Shaping a Minibinder to an IrrE-Like Domain

A protein surface that mixes greasy, aromatic and charged groups poses an awkward chemical problem. A partner must cover the nonpolar patches without stranding the polar groups beside them, because each buried donor or acceptor gives up water and needs a replacement. The target here, an IrrE N-terminal-like domain-containing protein (possibly just one domain of it), presented such a surface across helices, loops and a short strand.

Target sequence: MITQEFIIDRRYWKVYVYYDVTSKNATEIVTKLHEIGLPRSYIASAYATLNSNKLNQGLTQTNNRYKTSVIVFTKTSNASQFINSFVHEIGHLSNHIAVTYNLDLNGEEVQYIAGDIAQQMFKRCHTLMCDYCREY

Starting sequence of the 86-residue minibinder: MVIKGYLNVKMTDAERKALQRAIKAQAANYPAVKAALKEMGLTVEEAAIMVFVSEPEVDDPDESVYGIVIVIQPANEDEDDFDPLN

Co-folded model of the target and the binder:
């Protein structure tokens, strides 16, 4: 499992990211979900997904009161599947931030936020975007 | 509140899941859980208690260390404040 944390400066948000997750990582991740203040139903749902040990899954869980999110990418079958999940989860997080700040969902700022998230995440996940760089 | 433990014994996946259910069924009776509820100022009825038993932390069948995590929250958290898009 690869981990990352960062702050989005454009619109303050704390982000925790977990990459290459299998069911053995589920207890660490549910502990983090509890620490960021998510309720039982959200933690239970996340655990069910992580404990299934399914490939190519993503989730984004947000506590908008604390402006904090956890993003999880389960183990992916290849780089293109990772990129698909990467774009999908960034879209969720950008929308969560936009709703919290009452931004125009059709405006440009939500797109710049998504780009900022992607730029930060790339610092840790770039090897998952290249099939040659991935080890099986 | 989070209570952490470990178990150093080899289990099948079925046995691991059975242990998780057994711990959850008896969780309110454990001294550590009772102490945590007292510290939080909660009764058993006011608490949501979750139990997780991890798979082994290493990919070696001879290293059978299982993480046990008990998460205790107030049962009446304000879920209406959370983003419905989660």
């Amino acid at each position: 499992m690869i981990t990352q944390e960062f702050i989005i400066d454009r619109r303050y948000w704390k982000v925790y990211v977990y990459y290459d997750v299998t069911s053995k990582n589920a207890t660490e991740i549910v502990t983090k979900l509890h620490e960021i203040g998510l309720p039982r139903s959200y933690i239970a749902s996340a655990y069910a997904t992580l404990n299934s040990n399914k490939l190519n899954q993503g989730l984004t869980q947000t506590n908008n009161r604390y402006k904090t999110s956890v993003i999880v990418f389960t183990k992916t079958s290849n780089a293109s599947q990772f990129i698909n999940s990467f774009v999908h989860e960034i879209g969720h997080l950008s929308n969560h931030i936009a709703v919290t700040y009452n931004l125009d969902l059709n405006g440009e700022e939500v797109q710049y936020i998504a780009g900022d998230i992607a730029q930060q995440m790339f610092k840790r996940c770039h090897t998952l975007m290249c099939d040659y760089c991935r080890e099986y | 509140m989070v209570i952490k433990g470990y178990l150093n014994v080899k289990m099948t996946d079925a046995e691991r899941k059975a242990l998780q259910r057994a711990i959850k069924a008896q969780a309110a009776n454990y001294p550590a859980v009772k102490a945590a509820l007292k510290e939080m100022g909660l009764t058993v009825e006011e608490a949501a208690i979750m139990v997780f038993v991890s798979e082994p932390e290493v990919d070696d069948p001879d290293e059978s260390v299982y993480g046990i995590v008990i998460v205790i929250q107030p049962a009446n958290e304000d879920e209406d404040d959370f983003d419905p898009l989660n």

All structures and outcomes below were computational predictions, not laboratory measurements. Each mutant carried one or two swaps in the binder and was compared with the working design, the best sequence up to that point. The starting sequence held that role first, although it could not be placed on the target with confidence.

Val53Arg was predicted to destabilize the complex with the target. The swap put a long, charged side chain in the binder's second strand, where a β-branched valine generally fits well. Neither version had a reliable binding mode, so contacts could not explain the loss.

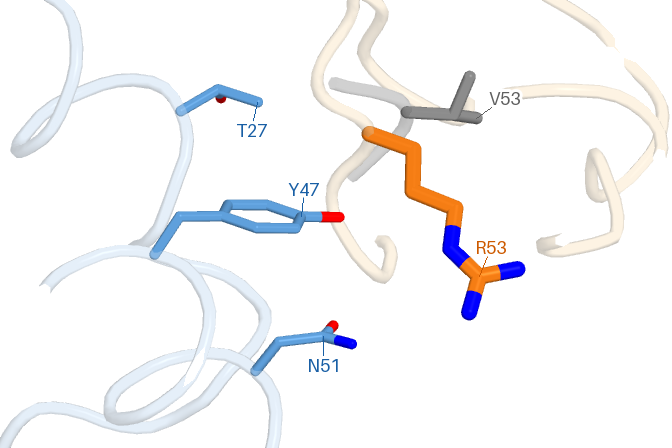
Val53Arg near target Thr27, Tyr47 and Asn51, with the old side chain in gray, the new one in orange and target residues in blue. Only one of the repeated predictions is pictured each time, with dashes for its possible hydrogen bonds; the text goes by what most predictions agree on, which may be fewer bonds.

With Met50Phe, the binder was expected to hold the target less strongly. A rigid ring replaced a flexible side chain in the same strand. The placement stayed uncertain, and methionine was retained.

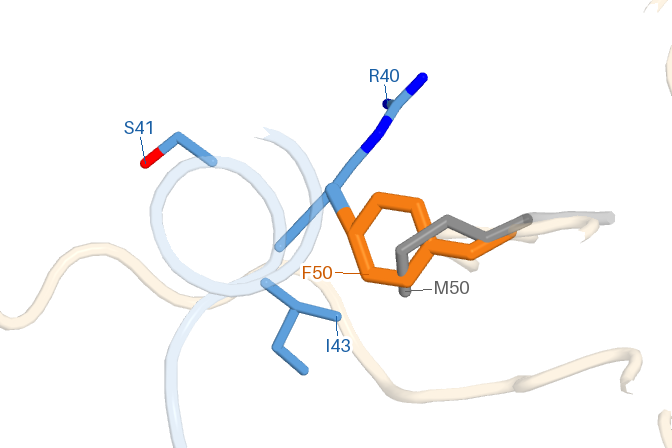
Met50Phe with target Arg40, Ser41 and Ile43.

Gln73Tyr probably made little difference to predicted binding. This third-strand position did acquire defined contacts: the tyrosine lay against target His34 and Arg40 and hydrogen-bonded to the backbone of target Leu38. A ring with a polar tip could evidently be accommodated, but it brought no overall advantage and was set aside.

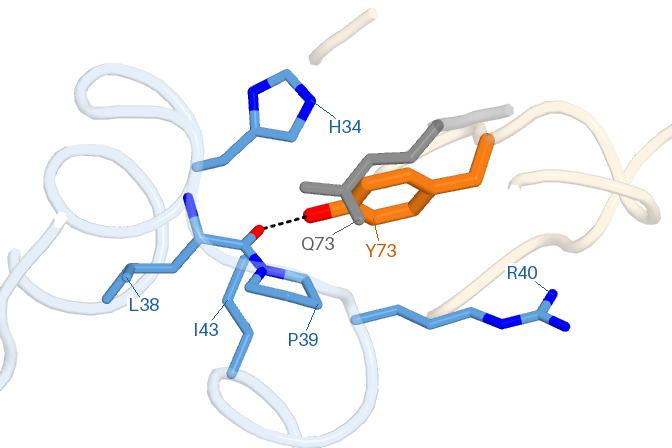
Gln73Tyr with target His34, Leu38, Pro39, Arg40 and Ile43.

The double mutant Gln20Trp and Phe82Met left the computed stability of the complex about unchanged. Trp20, in the binder's first helix, only grazed target Tyr47, whereas Met82, in the C-terminal loop, nestled against target Leu38, Pro39, Tyr42 and Asn63. The separate effects of the swaps were unknown, and neither was kept.

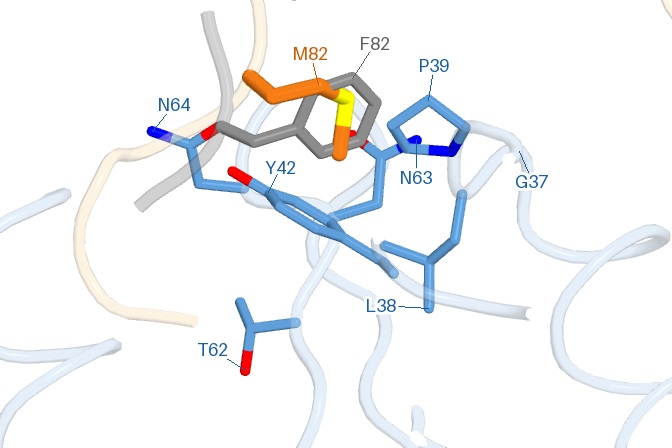
Phe82Met with target Gly37, Leu38, Pro39, Tyr42, Thr62, Asn63 and Asn64.

Given Met50Tyr, the binder was predicted to bind more weakly. Again there were no trustworthy contacts to inspect. Both aromatic replacements had now fared worse than methionine, suggesting that position 50 suited a slimmer, more adaptable side chain.

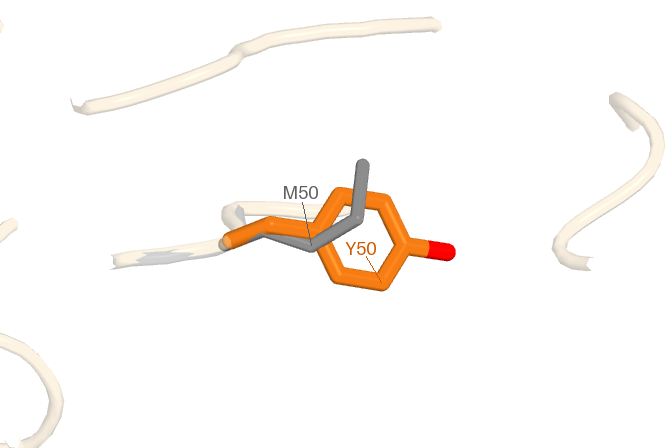
Met50Tyr, with the old binder overlaid on the new pose and no target residue near enough to draw.

Gln73Glu probably impaired binding, according to the model. Glutamate keeps the shape of glutamine but trades a hydrogen-bond donor for a negative charge. With neither sequence convincingly docked, the cost could not be traced to a particular contact.

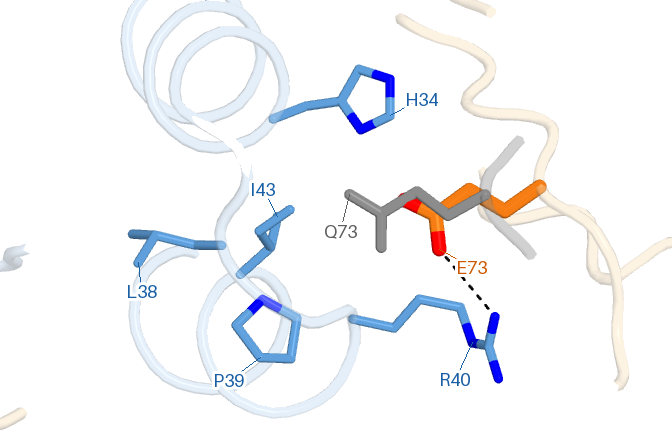
Gln73Glu with target His34, Leu38, Pro39, Arg40 and Ile43.

The computed effect of Phe52Arg was a less stable complex. Exchanging a second-strand aromatic ring for a charged group may have removed useful nonpolar surface, although the unresolved binding mode left this a conjecture.

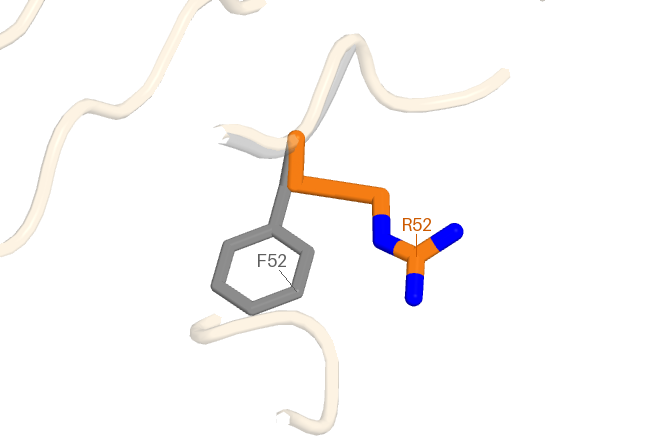
Phe52Arg, with the old binder superposed on the new pose and no target residue within drawing range.

Carrying both Lys17Ser and Gln73Leu, the binder was expected to bind less tightly. One swap shortened a first-helix side chain and removed its charge, and the other made position 73 nonpolar. No dependable pose emerged, and the loss could not be assigned to either alone.

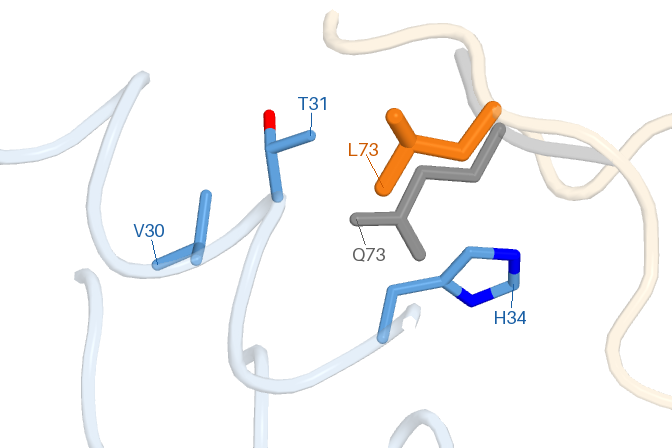
Gln73Leu, with the old binder overlaid on the new pose, alongside target Val30, Thr31 and His34.

Val71Gln together with Glu79Asp probably reduced the predicted affinity. The pair introduced a polar amide into the third strand and shortened an acidic loop residue. The binder still lacked a settled position, leaving the cause unexplained.

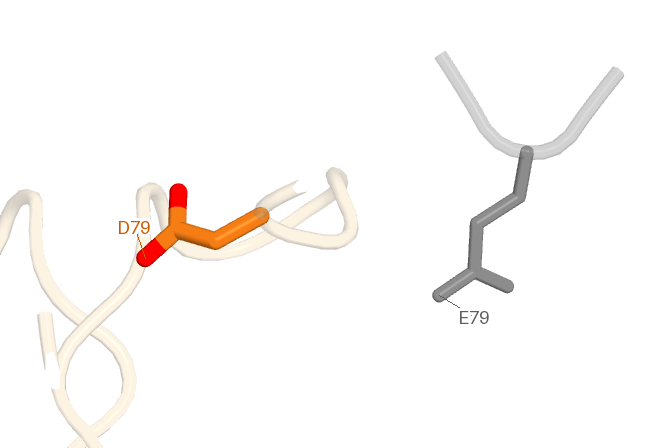
Glu79Asp, with the old binder superposed on the new pose and no target residue close enough to appear.

Gln73Asp was computed to destabilize the complex. It too yielded no credible pose, but its agreement with the glutamate mutant suggested that negative charge was unwelcome here, whatever the side-chain length. The starting sequence remained the working design.

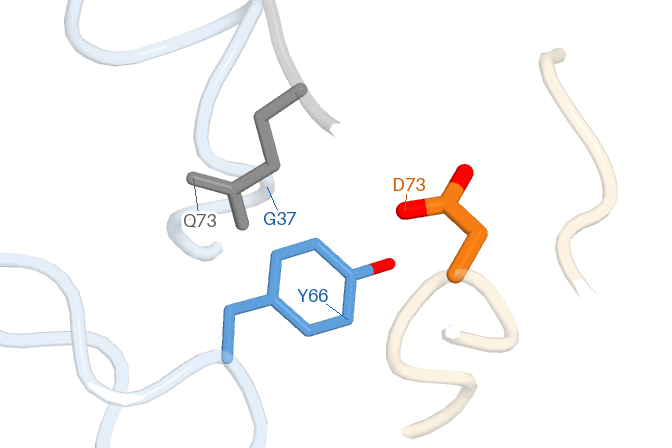
Gln73Asp, with the old binder overlaid on the new pose, near target Gly37 and Tyr66.

With Asp83Ser, the binder was predicted to bind far more strongly. In place of an uncertain pose came a defined set of contacts in the C-terminal loop. The backbone of Ser83 hydrogen-bonded to target Tyr42 and to the backbone of target Thr62. The residue also rested against target Thr62 and His96 and formed a hydrogen bond with target Asn64.

Such close approach is costly for a carboxylate, which must shed tightly held water. A small, neutral serine plausibly let this otherwise acidic loop settle against the target while still offering a polar group. The mutant became the working design.

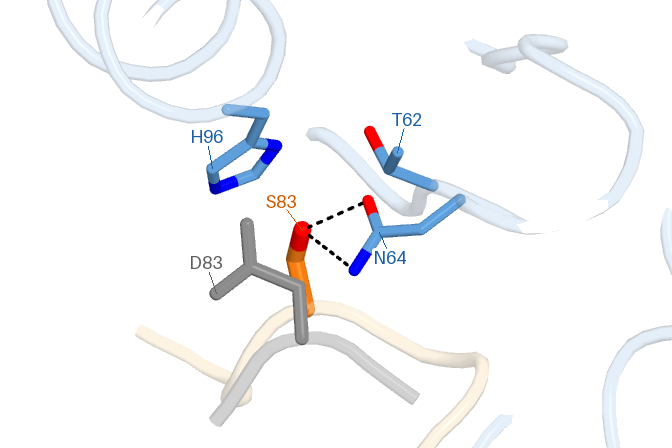
Asp83Ser with target Thr62, Asn64 and His96.

Ser54Asn combined with Val71Ile probably improved binding by a large margin in the model. In the second strand, Ser54 had packed against target Thr27; Asn54 kept that contact, added target Lys24 and hydrogen-bonded to the lysine's backbone. In the third strand, Val71 had rested on target His34, and Ile71 also reached target Val30.

Each swap lengthened a side chain while preserving its polar or nonpolar character, apparently filling space along one target helix. Their shares of the gain could not be separated, and both entered the working design.

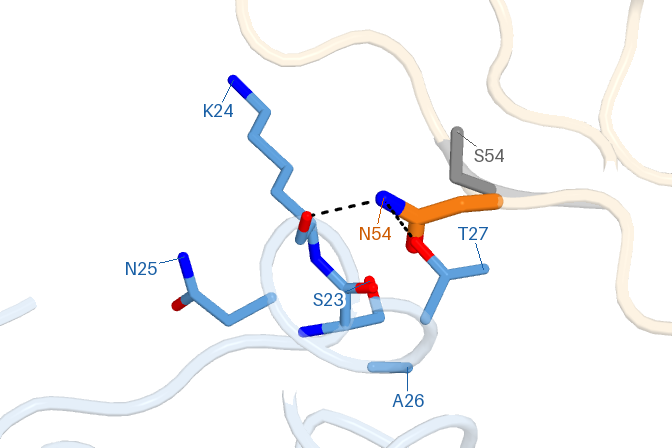
Ser54Asn with target Ser23, Lys24, Asn25, Ala26 and Thr27.

Val69Tyr was predicted to make the complex less stable. Tyrosine packed against target Thr27 just as valine had, but binder Val2 lost its contacts with target Thr31 and His34. The bulky third-strand ring may have nudged the neighboring first strand away from the target, so valine stayed.

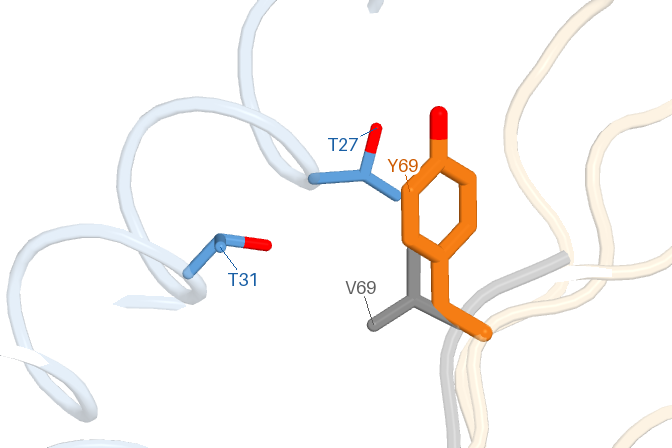
Val69Tyr with target Thr27 and Thr31.

When Gln73Glu was made again, now in the current working design, the binder was expected to bind far less strongly. Gln73 had packed against target His34 and Pro39 and hydrogen-bonded to His34 and the backbones of target Leu38 and Arg40. Glu73 kept only the His34 interactions, and binder Ile71 lost touch with target Val30. New contacts from binder Glu77 to target Arg40 and from binder Glu79 to target Ser41 did not compensate.

An amide can both donate and accept hydrogen bonds, whereas a carboxylate cannot donate to a backbone carbonyl. That difference could account for both acids faring poorly here while tyrosine, which has a donor, had been tolerated. Glutamine was retained.

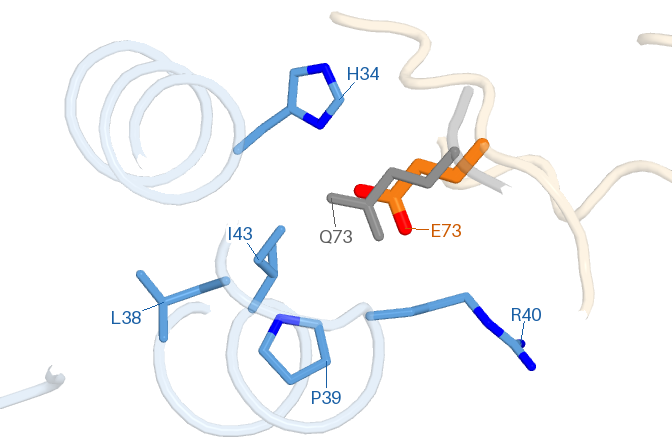
Gln73Glu in the later background, with target His34, Leu38, Pro39, Arg40 and Ile43.

Pro56Ile probably improved the predicted binding. The residue itself did little at the interface: proline had brushed target Lys24, and isoleucine brushed target Lys24 and Thr27. Nearby, however, binder Asn54 gained packing against target Tyr47 and a hydrogen bond to target Asn51, while binder Arg16 lost its own bond to Asn51. Removing the proline ring may have freed the loop after the second strand and let Asn54 seat better. This swap joined the working design.

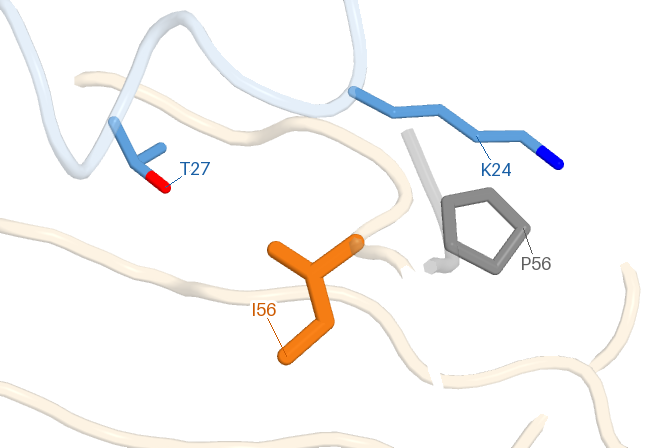
Pro56Ile with target Lys24 and Thr27.

Glu79Lys left the modelled complex about as stable as before. Either side chain made only glancing contact with target Ser41, so the charge reversal probably took place largely in solvent. It was not adopted.

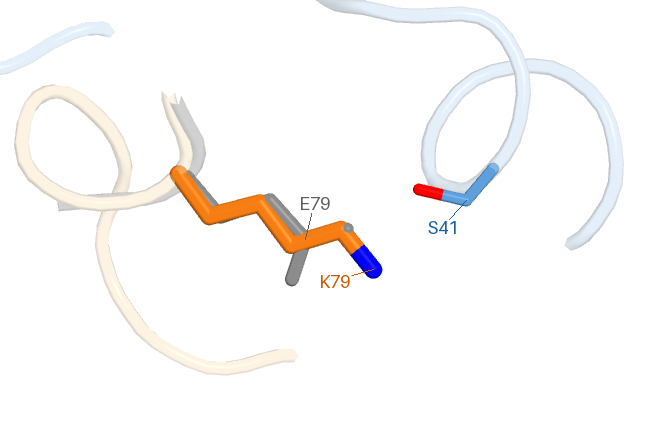
Glu79Lys with target Ser41.

The best design overall thus carried Ser54Asn, Pro56Ile, Val71Ile and Asp83Ser. It was predicted to bind far better than the starting sequence, through a confidently modelled interface.

Final sequence: MVIKGYLNVKMTDAERKALQRAIKAQAANYPAVKAALKEMGLTVEEAAIMVFVNEIEVDDPDESVYGIVIIIQPANEDEDDFSPLN

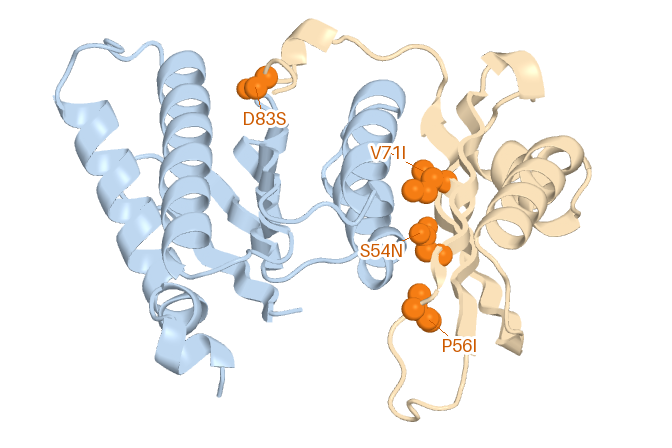
The whole final complex, with the target in pale blue, the binder in pale orange and the side chains that differ from the start as orange spheres.

For this target, the predictions favored nonpolar strand residues laid against its helices. Binder Val2, Val69 and Ile71 covered target Thr27, Val30, Thr31 and His34, while binder Met50 and Phe52 between them packed against target Val30, Arg40, Ile43 and Tyr47. Neutral amides suited the edges of this patch, with binder Gln73 bonding to target His34 and the nearby loop backbone, and binder Asn54 to target Tyr47, Asn51 and the Ser23 backbone. Binder Glu55 added a salt bridge to target Lys24, and isoleucine was preferred to proline at position 56.

In the binder's C-terminal loop, the predictions favored a small, neutral, polar residue at 83, against target Thr62, Asn64 and His96. Hydrophobic Phe82 and Leu85 on either side of it met target Tyr42, whereas the sign of the charge at 79 mattered little. The models argued against acids at binder positions 73 and 83 and a bulky ring at 69. Less securely, since those poses were uncertain, they also disfavored aromatic rings at 50 and arginine at 52 or 53.